Scientist: How does a nanobody grip a site where acidic side chains, costly to strip of water, lie beside greasy ones? The target is an exonuclease domain-containing protein from Nitrincola.

Target sequence: MLIIDIEASGLHPDHSYPIEVGIYNAAKPDSSFSFLIQPHADWSYWDECAEEIHGISRTDLETDGITIETACDRLNHYIRLHSPEQPSVISDAPDFDFMWLRCLFNAAGQRMQFKVAGIDSVLEASRQATLFGELERQEMPHRALADARIIGEILQGYLIQR

Starting nanobody: QVQLVESGGGLVQPGGSLRLSCAASGFTFSSFFMTWVRQAPGKGPEWIATITTSGITYYADSTKGRFTISRDNAKNTLYLQMTSLKPEDTALYYCARGTHPHSPKGLFVIRGPGTQVTVSS

Folding the sequences together gives this model.
């Protein structure tokens, strides 16, 4: 089970872009990873309110970020390797994580080779409200891998409790 | 039990106005960022506007200058004032809440069932 989480440059519906991606692998937690993304030249939107929450600066992205091409390649490769039958990741906000992933892949000129699925793909509707209530009570670090780990650990607890 | 219930949709002529409401219950409304999203038939969801807990607002380019997001924390209600409506604004409009207080985290995750807006002559 692969969990994805994404931090973005801000809250603008059309101009925000992904700045950090994290993949938590519940089956192989030590192989879990995250990266910062060096912005594409056309990616200029920056929301200081969002920066106050996630703590990632533009300088951090320029200094420590990987290229958009490398980001896409790592995602495609890792997800296909660890989910070979039907390459997919689980998100707590799949429509909007898909939007940010499409922004990334389009900028790199690469094809997404995996699907983004929601919690509803693996958990019954009757239990989803309880799960999201539990997520609300977590103290989230607002960093992609740390948040993905919390989501994945809680979700795995629900799947075991059948 | 978190609940979001939209109202105020309907049929309106081009150039008309509507005010959508989202009644919130089961949580401390004033502590959460709130968002309007719309989904037209056969299309993916479209992020329209967000309002923070401090009242800072963000708008999609397609609706900027025509739509106004606001909140009344005393009434646990989110609003979308729509003006100069166009046929392309026809969609199911729903409000959404983030997963964490005072944070943009999960902005679209907890949503209501929506209210239909139809803009037609």
């Amino acid at each position: 089970m692969l969990i994805i989480d994404i931090e973005a440059s801000g809250l603008h519906p059309d101009h925000s872009y992904p700045i950090e991606v994290g993949i938590y692998n519940a089956a192989k937690p030590d192989s879990s990873f995250s990266f910062l993304i060096q912005p594409h030249a056309d990616w200029s939107y920056w929301d200081e309110c969002a920066e106050e929450i996630h703590g990632i600066s533009r300088t951090d992205l320029e200094t420590d970020g990987i290229t958009i091409e490398t980001a896409c390649d790592r995602l495609n490769h890792y997800i296909r390797l660890h989910s070979p039958e039907q390459p997919s990741v689980i998100s707590d906000a799949p429509d909007f994580d898909f939007m940010w992933l499409r922004c990334l892949f389009n900028a790199a000129g690469q094809r997404m080779q995996f699907k983004v699925a929601g919690i509803d793909s693996v958990l019954e509707a009757s239990r989803q409200a309880t799960l999201f209530g539990e997520l609300e009570r977590q103290e989230m670090p607002h960093r992609a891998l740390a948040d993905a780990r919390i989501i994945g650990e809680i979700l795995q607890g629900y799947l075991i409790q059948r | 039990q978190v609940q979001l219930v939209e109202s105020g949709g309907g049929l309106v002529q081009p150039g008309g106005s509507l005010r959508l409401s989202c009644a919130a219950s089961g949580f401390t409304f004033s502590s959460f960022f709130m968002t309007w999203v719309r989904q037209a038939p056969g299309k993916g969801p479209e992020w329209i506007a967000t309002i923070t807990t401090s009242g800072i607002t963000y708008y999609a380019d397609s609706t900027k200058g025509r739509f106004t997001i606001s909140r009344d924390n005393a009434k646990n209600t989110l609003y979308l004032q729509m003006t100069s409506l166009k046929p392309e604004d026809t969609a199911l409009y729903y409000c959404a809440r983030g997963t964490h207080p005072h944070s943009p985290k999960g902005l679209f995750v907890i949503r209501g069932p929506g209210t239909q807006v139809t803009v037609s002559s």

Colleague: Every structure and binding outcome here is a prediction, and none is a measurement. Numbering runs sequentially along each chain, not by an antibody scheme. Each variant is compared with the reference, the best design so far.

Scientist: What does R97I+H102W do in CDR3?

Colleague: Arg97 forms a salt bridge with target Glu136, and His102 grazes target Ile53. Predicted affinity falls sharply, leaving no reliable pose. Losing the charge pair may matter, but neither swap is isolated.

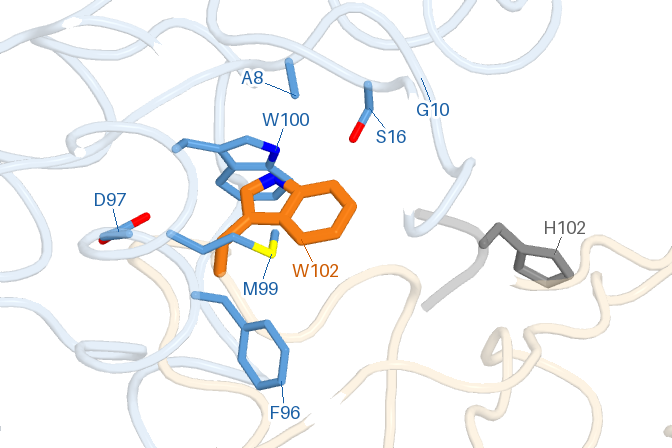
H102W is overlaid on the earlier pose near target Phe96, Asp97 and Trp100, with the old side chain gray, the new orange and target residues blue. The close-ups each come from a single predicted structure, whose polar contacts are dashed; only those that persist from model to model count as bonds in the text.

Scientist: And Y58M, in CDR2?

Colleague: Tyr58 lies against target Leu11 and Asp47, hydrogen-bonding to the latter. Predicted binding is much weaker, and the pose becomes uncertain. Methionine offers neither ring nor hydroxyl, a plausible cause.

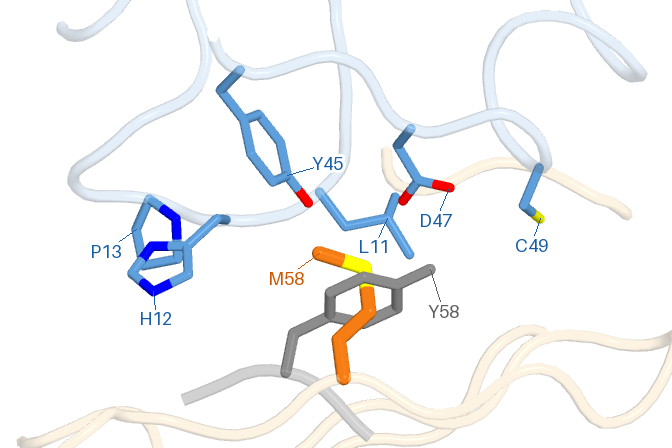
Y58M is shown with target Leu11, Tyr45 and Asp47.

Scientist: What about F32Q, in CDR1?

Colleague: Phe32 only brushes target Glu136. The swap is expected to hurt badly, with no dependable placement. So slight a contact doesn't explain that; perhaps the ring supports the binder's loops.

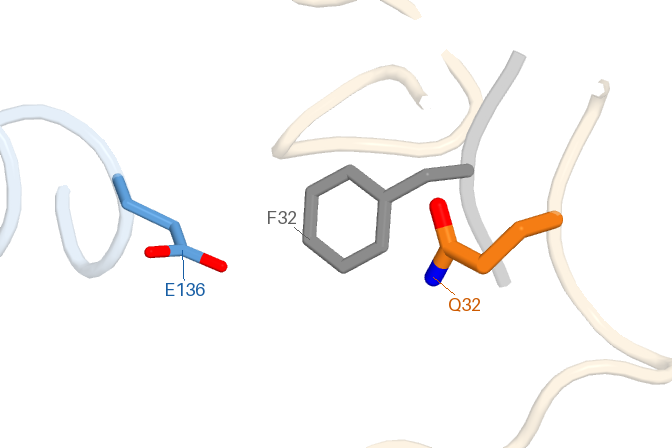
F32Q is shown beside target Glu136.

Scientist: How does V109F fare in CDR3?

Colleague: Val109 nestles against target Asp92, Ala93 and Phe132. Predicted affinity decreases greatly. No clear pose emerges, possibly because a phenyl ring overfills that space.

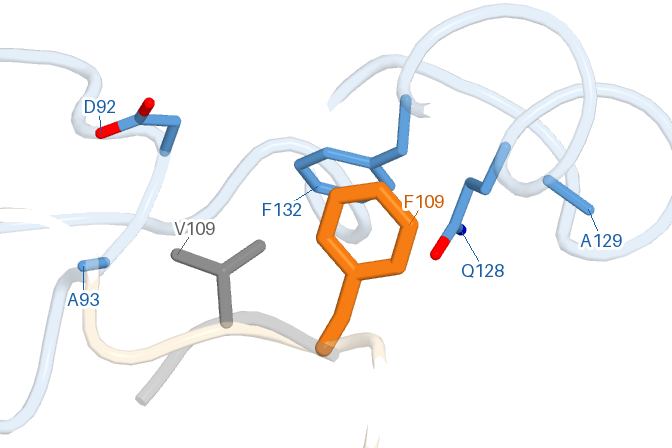
V109F is overlaid on the earlier pose near target Asp92, Ala93 and Phe132.

Scientist: And H100M, in the same loop?

Colleague: His100 rests on target Met140. This variant is expected to be a much weaker binder, and its placement is unresolved. The position may need a polar side chain.

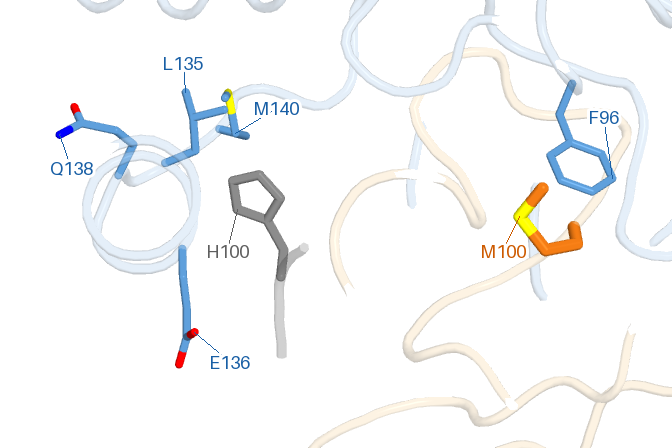
H100M is overlaid on the earlier pose near target Leu135, Glu136 and Met140.

Scientist: What happens with Y58F?

Colleague: Tyr58, again, touches target Leu11 and hydrogen-bonds to target Asp47. Predicted affinity falls steeply, with no trustworthy pose. Only the hydroxyl is removed, so that hydrogen bond probably matters in both swaps here.

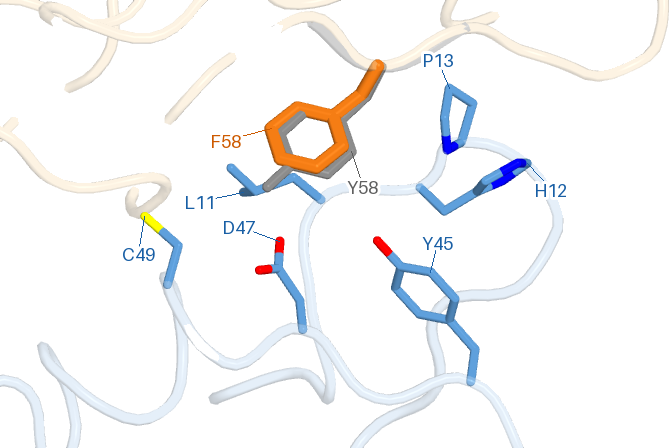
Y58F is overlaid on the earlier pose near target Leu11 and Asp47.

Scientist: And L107A, in CDR3?

Colleague: Leu107 makes marginal contact with target Leu11. Predicted affinity increases, and this becomes the reference. The binder shifts: Ala107 skims target Phe96, while binder Thr99, His100 and Pro104 gain contacts with target Phe132, Leu135 and Phe96, respectively. Some framework contacts disappear. The smaller side chain may let CDR3 settle more snugly.

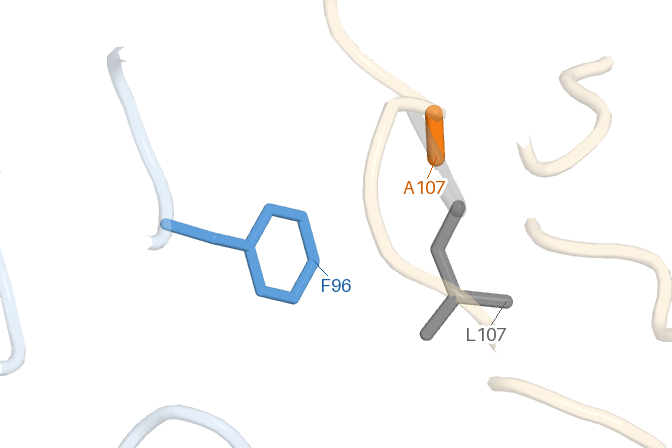
L107A is shown near target Phe96, with the old binder overlaid on the new pose.

Scientist: What does P101A+F108N do to that loop?

Colleague: Pro101 grazes target Glu136 and His142; Phe108 lies against target Asp95 and Phe96. Predicted binding is weaker. Ala101 has no consistent partner, and Asn108 keeps only target Asp95, though binder Trp47 picks up target Phe96. Lost aromatic packing or a looser loop could be responsible.

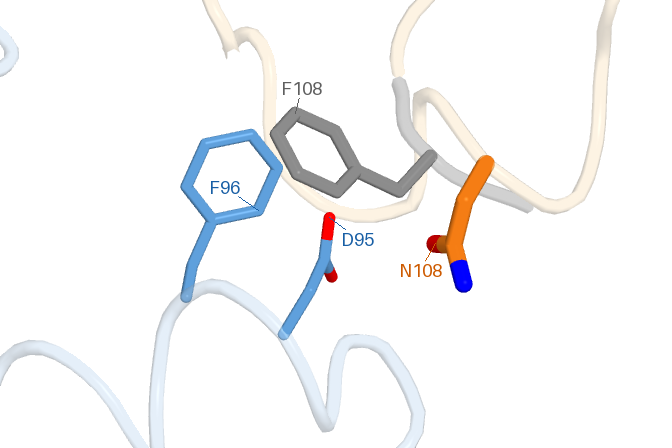
F108N is shown with target Asp95 and Phe96.

Scientist: And F108R alone?

Colleague: That replaces the same ring against target Asp95 and Phe96. Predicted affinity is essentially unchanged, so the reference keeps Phe108. Arg108 touches target Pro94 and forms salt bridges with target Asp95 and Asp120, while binder His100 loses target Leu135. New charge pairs may roughly offset the lost contacts.

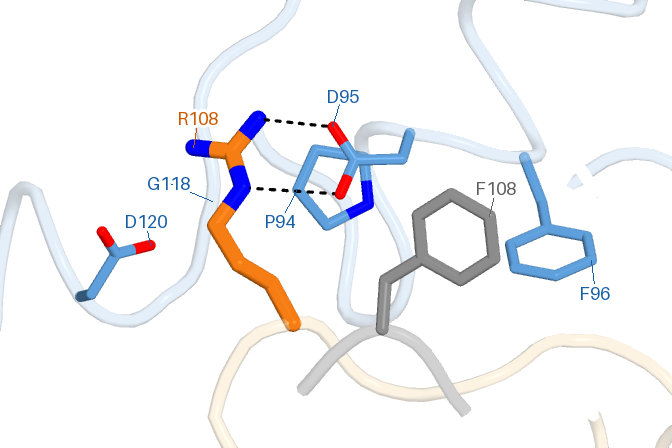
F108R is shown with target Pro94, Asp95, Phe96 and Asp120.

Scientist: What about K105M, also in CDR3?

Colleague: In the reference, Lys105 pairs with target Asp5 and Asp97, hydrogen-bonds to the target's Ile6 backbone, and runs along target Ala93, Phe96 and Trp100. The swap is expected to hurt severely. The pose moves, and Met105 meets target Gly10, Leu11 and Ala50 instead. A neutral chain apparently cannot replace the positive charge anchoring the loop among acids.

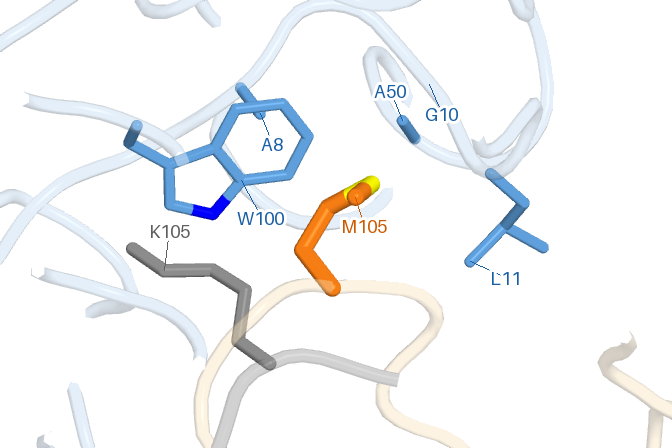
K105M is shown near target Gly10, Leu11 and Ala50, with the old binder overlaid on the new pose.

Scientist: How does F33M fare in CDR1?

Colleague: Phe33 leans on target Leu11. Predicted affinity decreases sharply, and no convincing pose remains. Flexible methionine may cover that leucine less well than a flat ring.

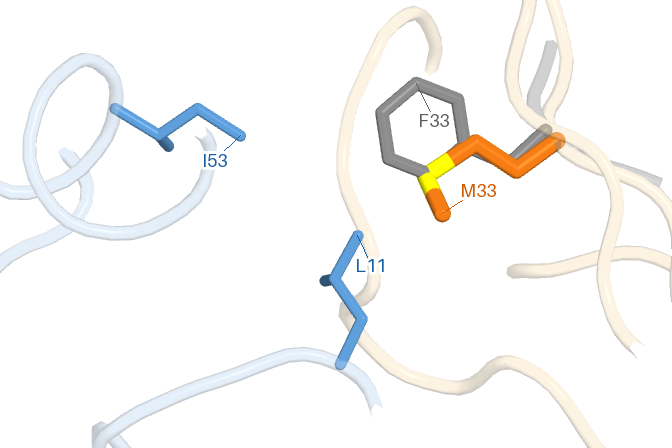
F33M is shown with target Leu11 and Ile53.

Scientist: And S54R, in CDR2?

Colleague: Ser54 has no lasting contact with the target. Predicted affinity rises, so S54R joins L107A in the reference. Arg54 forms a salt bridge with target Glu52, and binder Ala107 takes over from Pro104 against target Phe96. Arginine's length likely brings a charge to an acid that serine cannot reach.

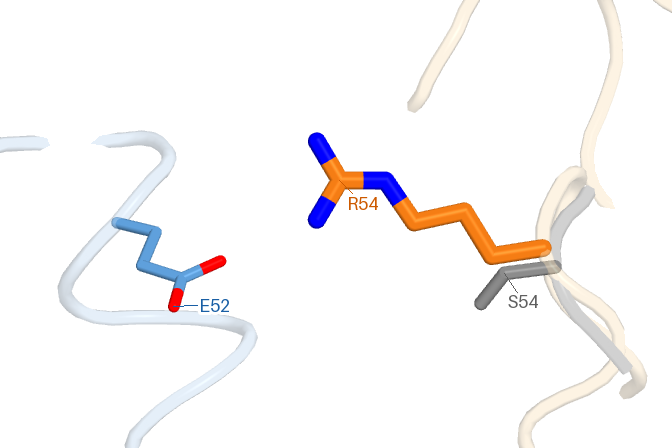
S54R is shown beside target Glu52.

Scientist: What does H100R+P101R do in CDR3?

Colleague: On the target, His100 now hydrogen-bonds to Asp92 and the Leu135 backbone and touches Leu135 and Met140. Pro101 sits against target Glu136. Predicted binding is stronger, and both swaps enter the reference. Arg100 keeps target Met140 and forms salt bridges with target Asp5, Asp92 and Asp147. Arg101 hydrogen-bonds to the target's Glu136 backbone, and binder Thr99 to target Asp92. Matching the acidic cluster is a likely reason, consistent with neutral methionine's poor showing at 100, but neither swap can be credited alone.

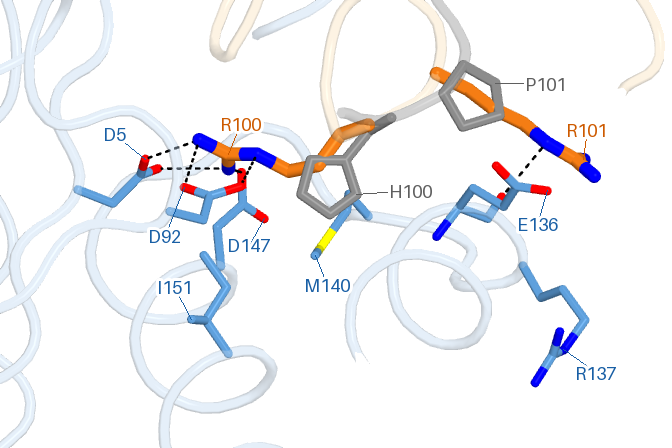
H100R+P101R is shown with target Asp5, Asp92, Glu136, Met140 and Asp147.

Scientist: And A107P+I110Y, further along the loop?

Colleague: Ala107 contacts target Phe96, while Ile110 just reaches target Phe132. The variant is expected to be a far weaker binder. Pro107 and Tyr110 pack against those same partners, but binder Lys105 loses target Trp100. Proline might distort the loop, or tyrosine crowd it; their effects can't be separated.

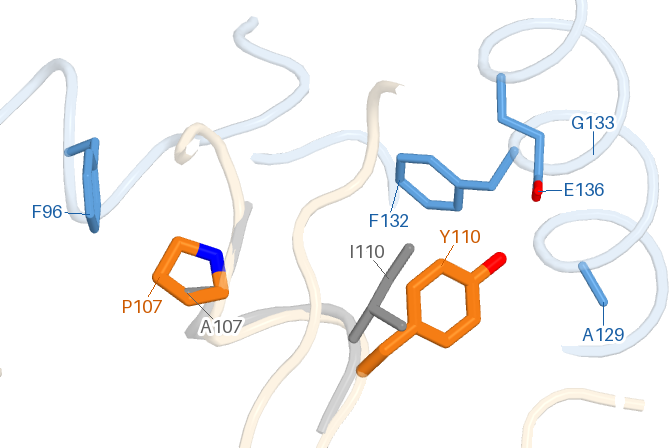
A107P+I110Y is shown with target Phe96, Phe132 and Glu136.

Scientist: What about T99S, again in CDR3?

Colleague: Thr99 hydrogen-bonds to target Asp92 and rests against target Phe132. Predicted affinity falls a long way. Ser99 keeps both interactions, so the contacts don't explain it. Threonine's methyl group may help hold the loop's shape.

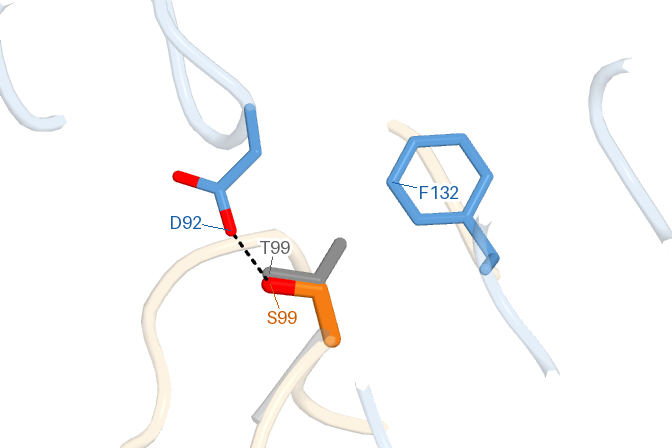
T99S is shown with target Asp92 and Phe132.

Scientist: And F33W, in CDR1?

Colleague: Phe33 now lies across target Leu11 and Ile53. This swap is expected to hurt. Trp33 retains both partners, but binder Ala107 loses target Phe96. Taken with F33M, that suggests the spot prefers a ring of phenylalanine's size.

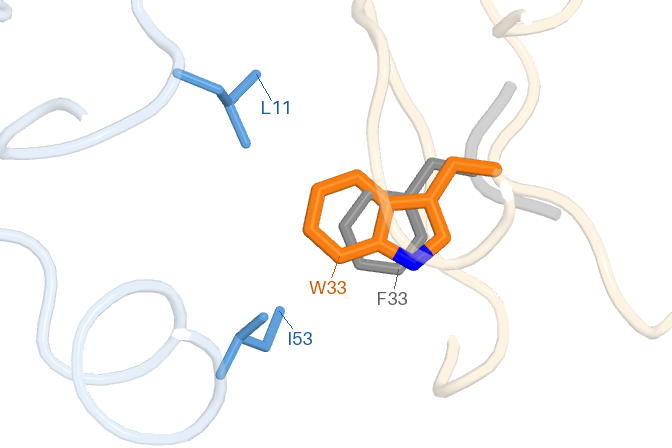
F33W is shown with target Leu11 and Ile53.

Scientist: Which design ranks highest overall?

Colleague: The one carrying S54R+H100R+P101R+L107A. Its predicted binding is far stronger than the starting nanobody's, and its interface is modelled with confidence.

Final sequence: QVQLVESGGGLVQPGGSLRLSCAASGFTFSSFFMTWVRQAPGKGPEWIATITTRGITYYADSTKGRFTISRDNAKNTLYLQMTSLKPEDTALYYCARGTRRHSPKGAFVIRGPGTQVTVSS

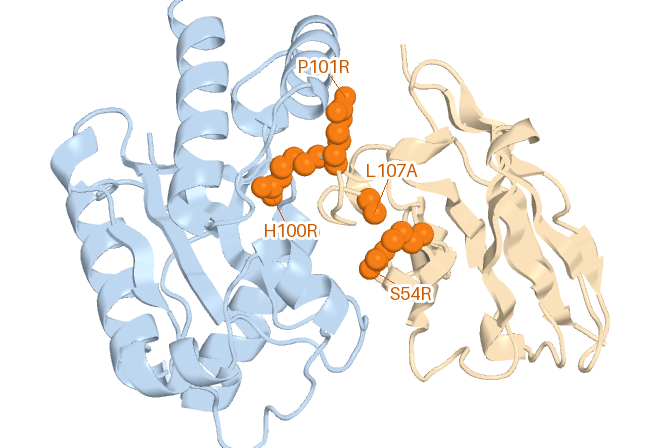
The final complex shows the target in pale blue and the binder in pale orange, with side chains that differ from the start as orange spheres.

Scientist: So what does this target want from a binder?

Colleague: The predictions favor long, positive side chains reaching its acids: Lys105 at target Asp5 and Asp97, Arg54 at target Glu52, and Arg100, assessed only together with Arg101, at target Asp5, Asp92 and Asp147. Binder Arg97 also pairs with target Glu136.

Around those charges, they favor closely fitted shapes. The binder's Phe33 covers target Leu11 and Ile53, and its Tyr58 offers a hydroxyl to target Asp47. Compact, branched Thr99 and Val109 suit target Phe132, and small Ala107 suits target Phe96. Binder position 108 accepts phenylalanine or arginine, and Phe32 is worth keeping despite its modest contact.

They argue against neutralizing binder position 105, removing the hydroxyl at 58 or the methyl at 99, giving up the rings at 32 and 33, and adding bulk at 33 or 109.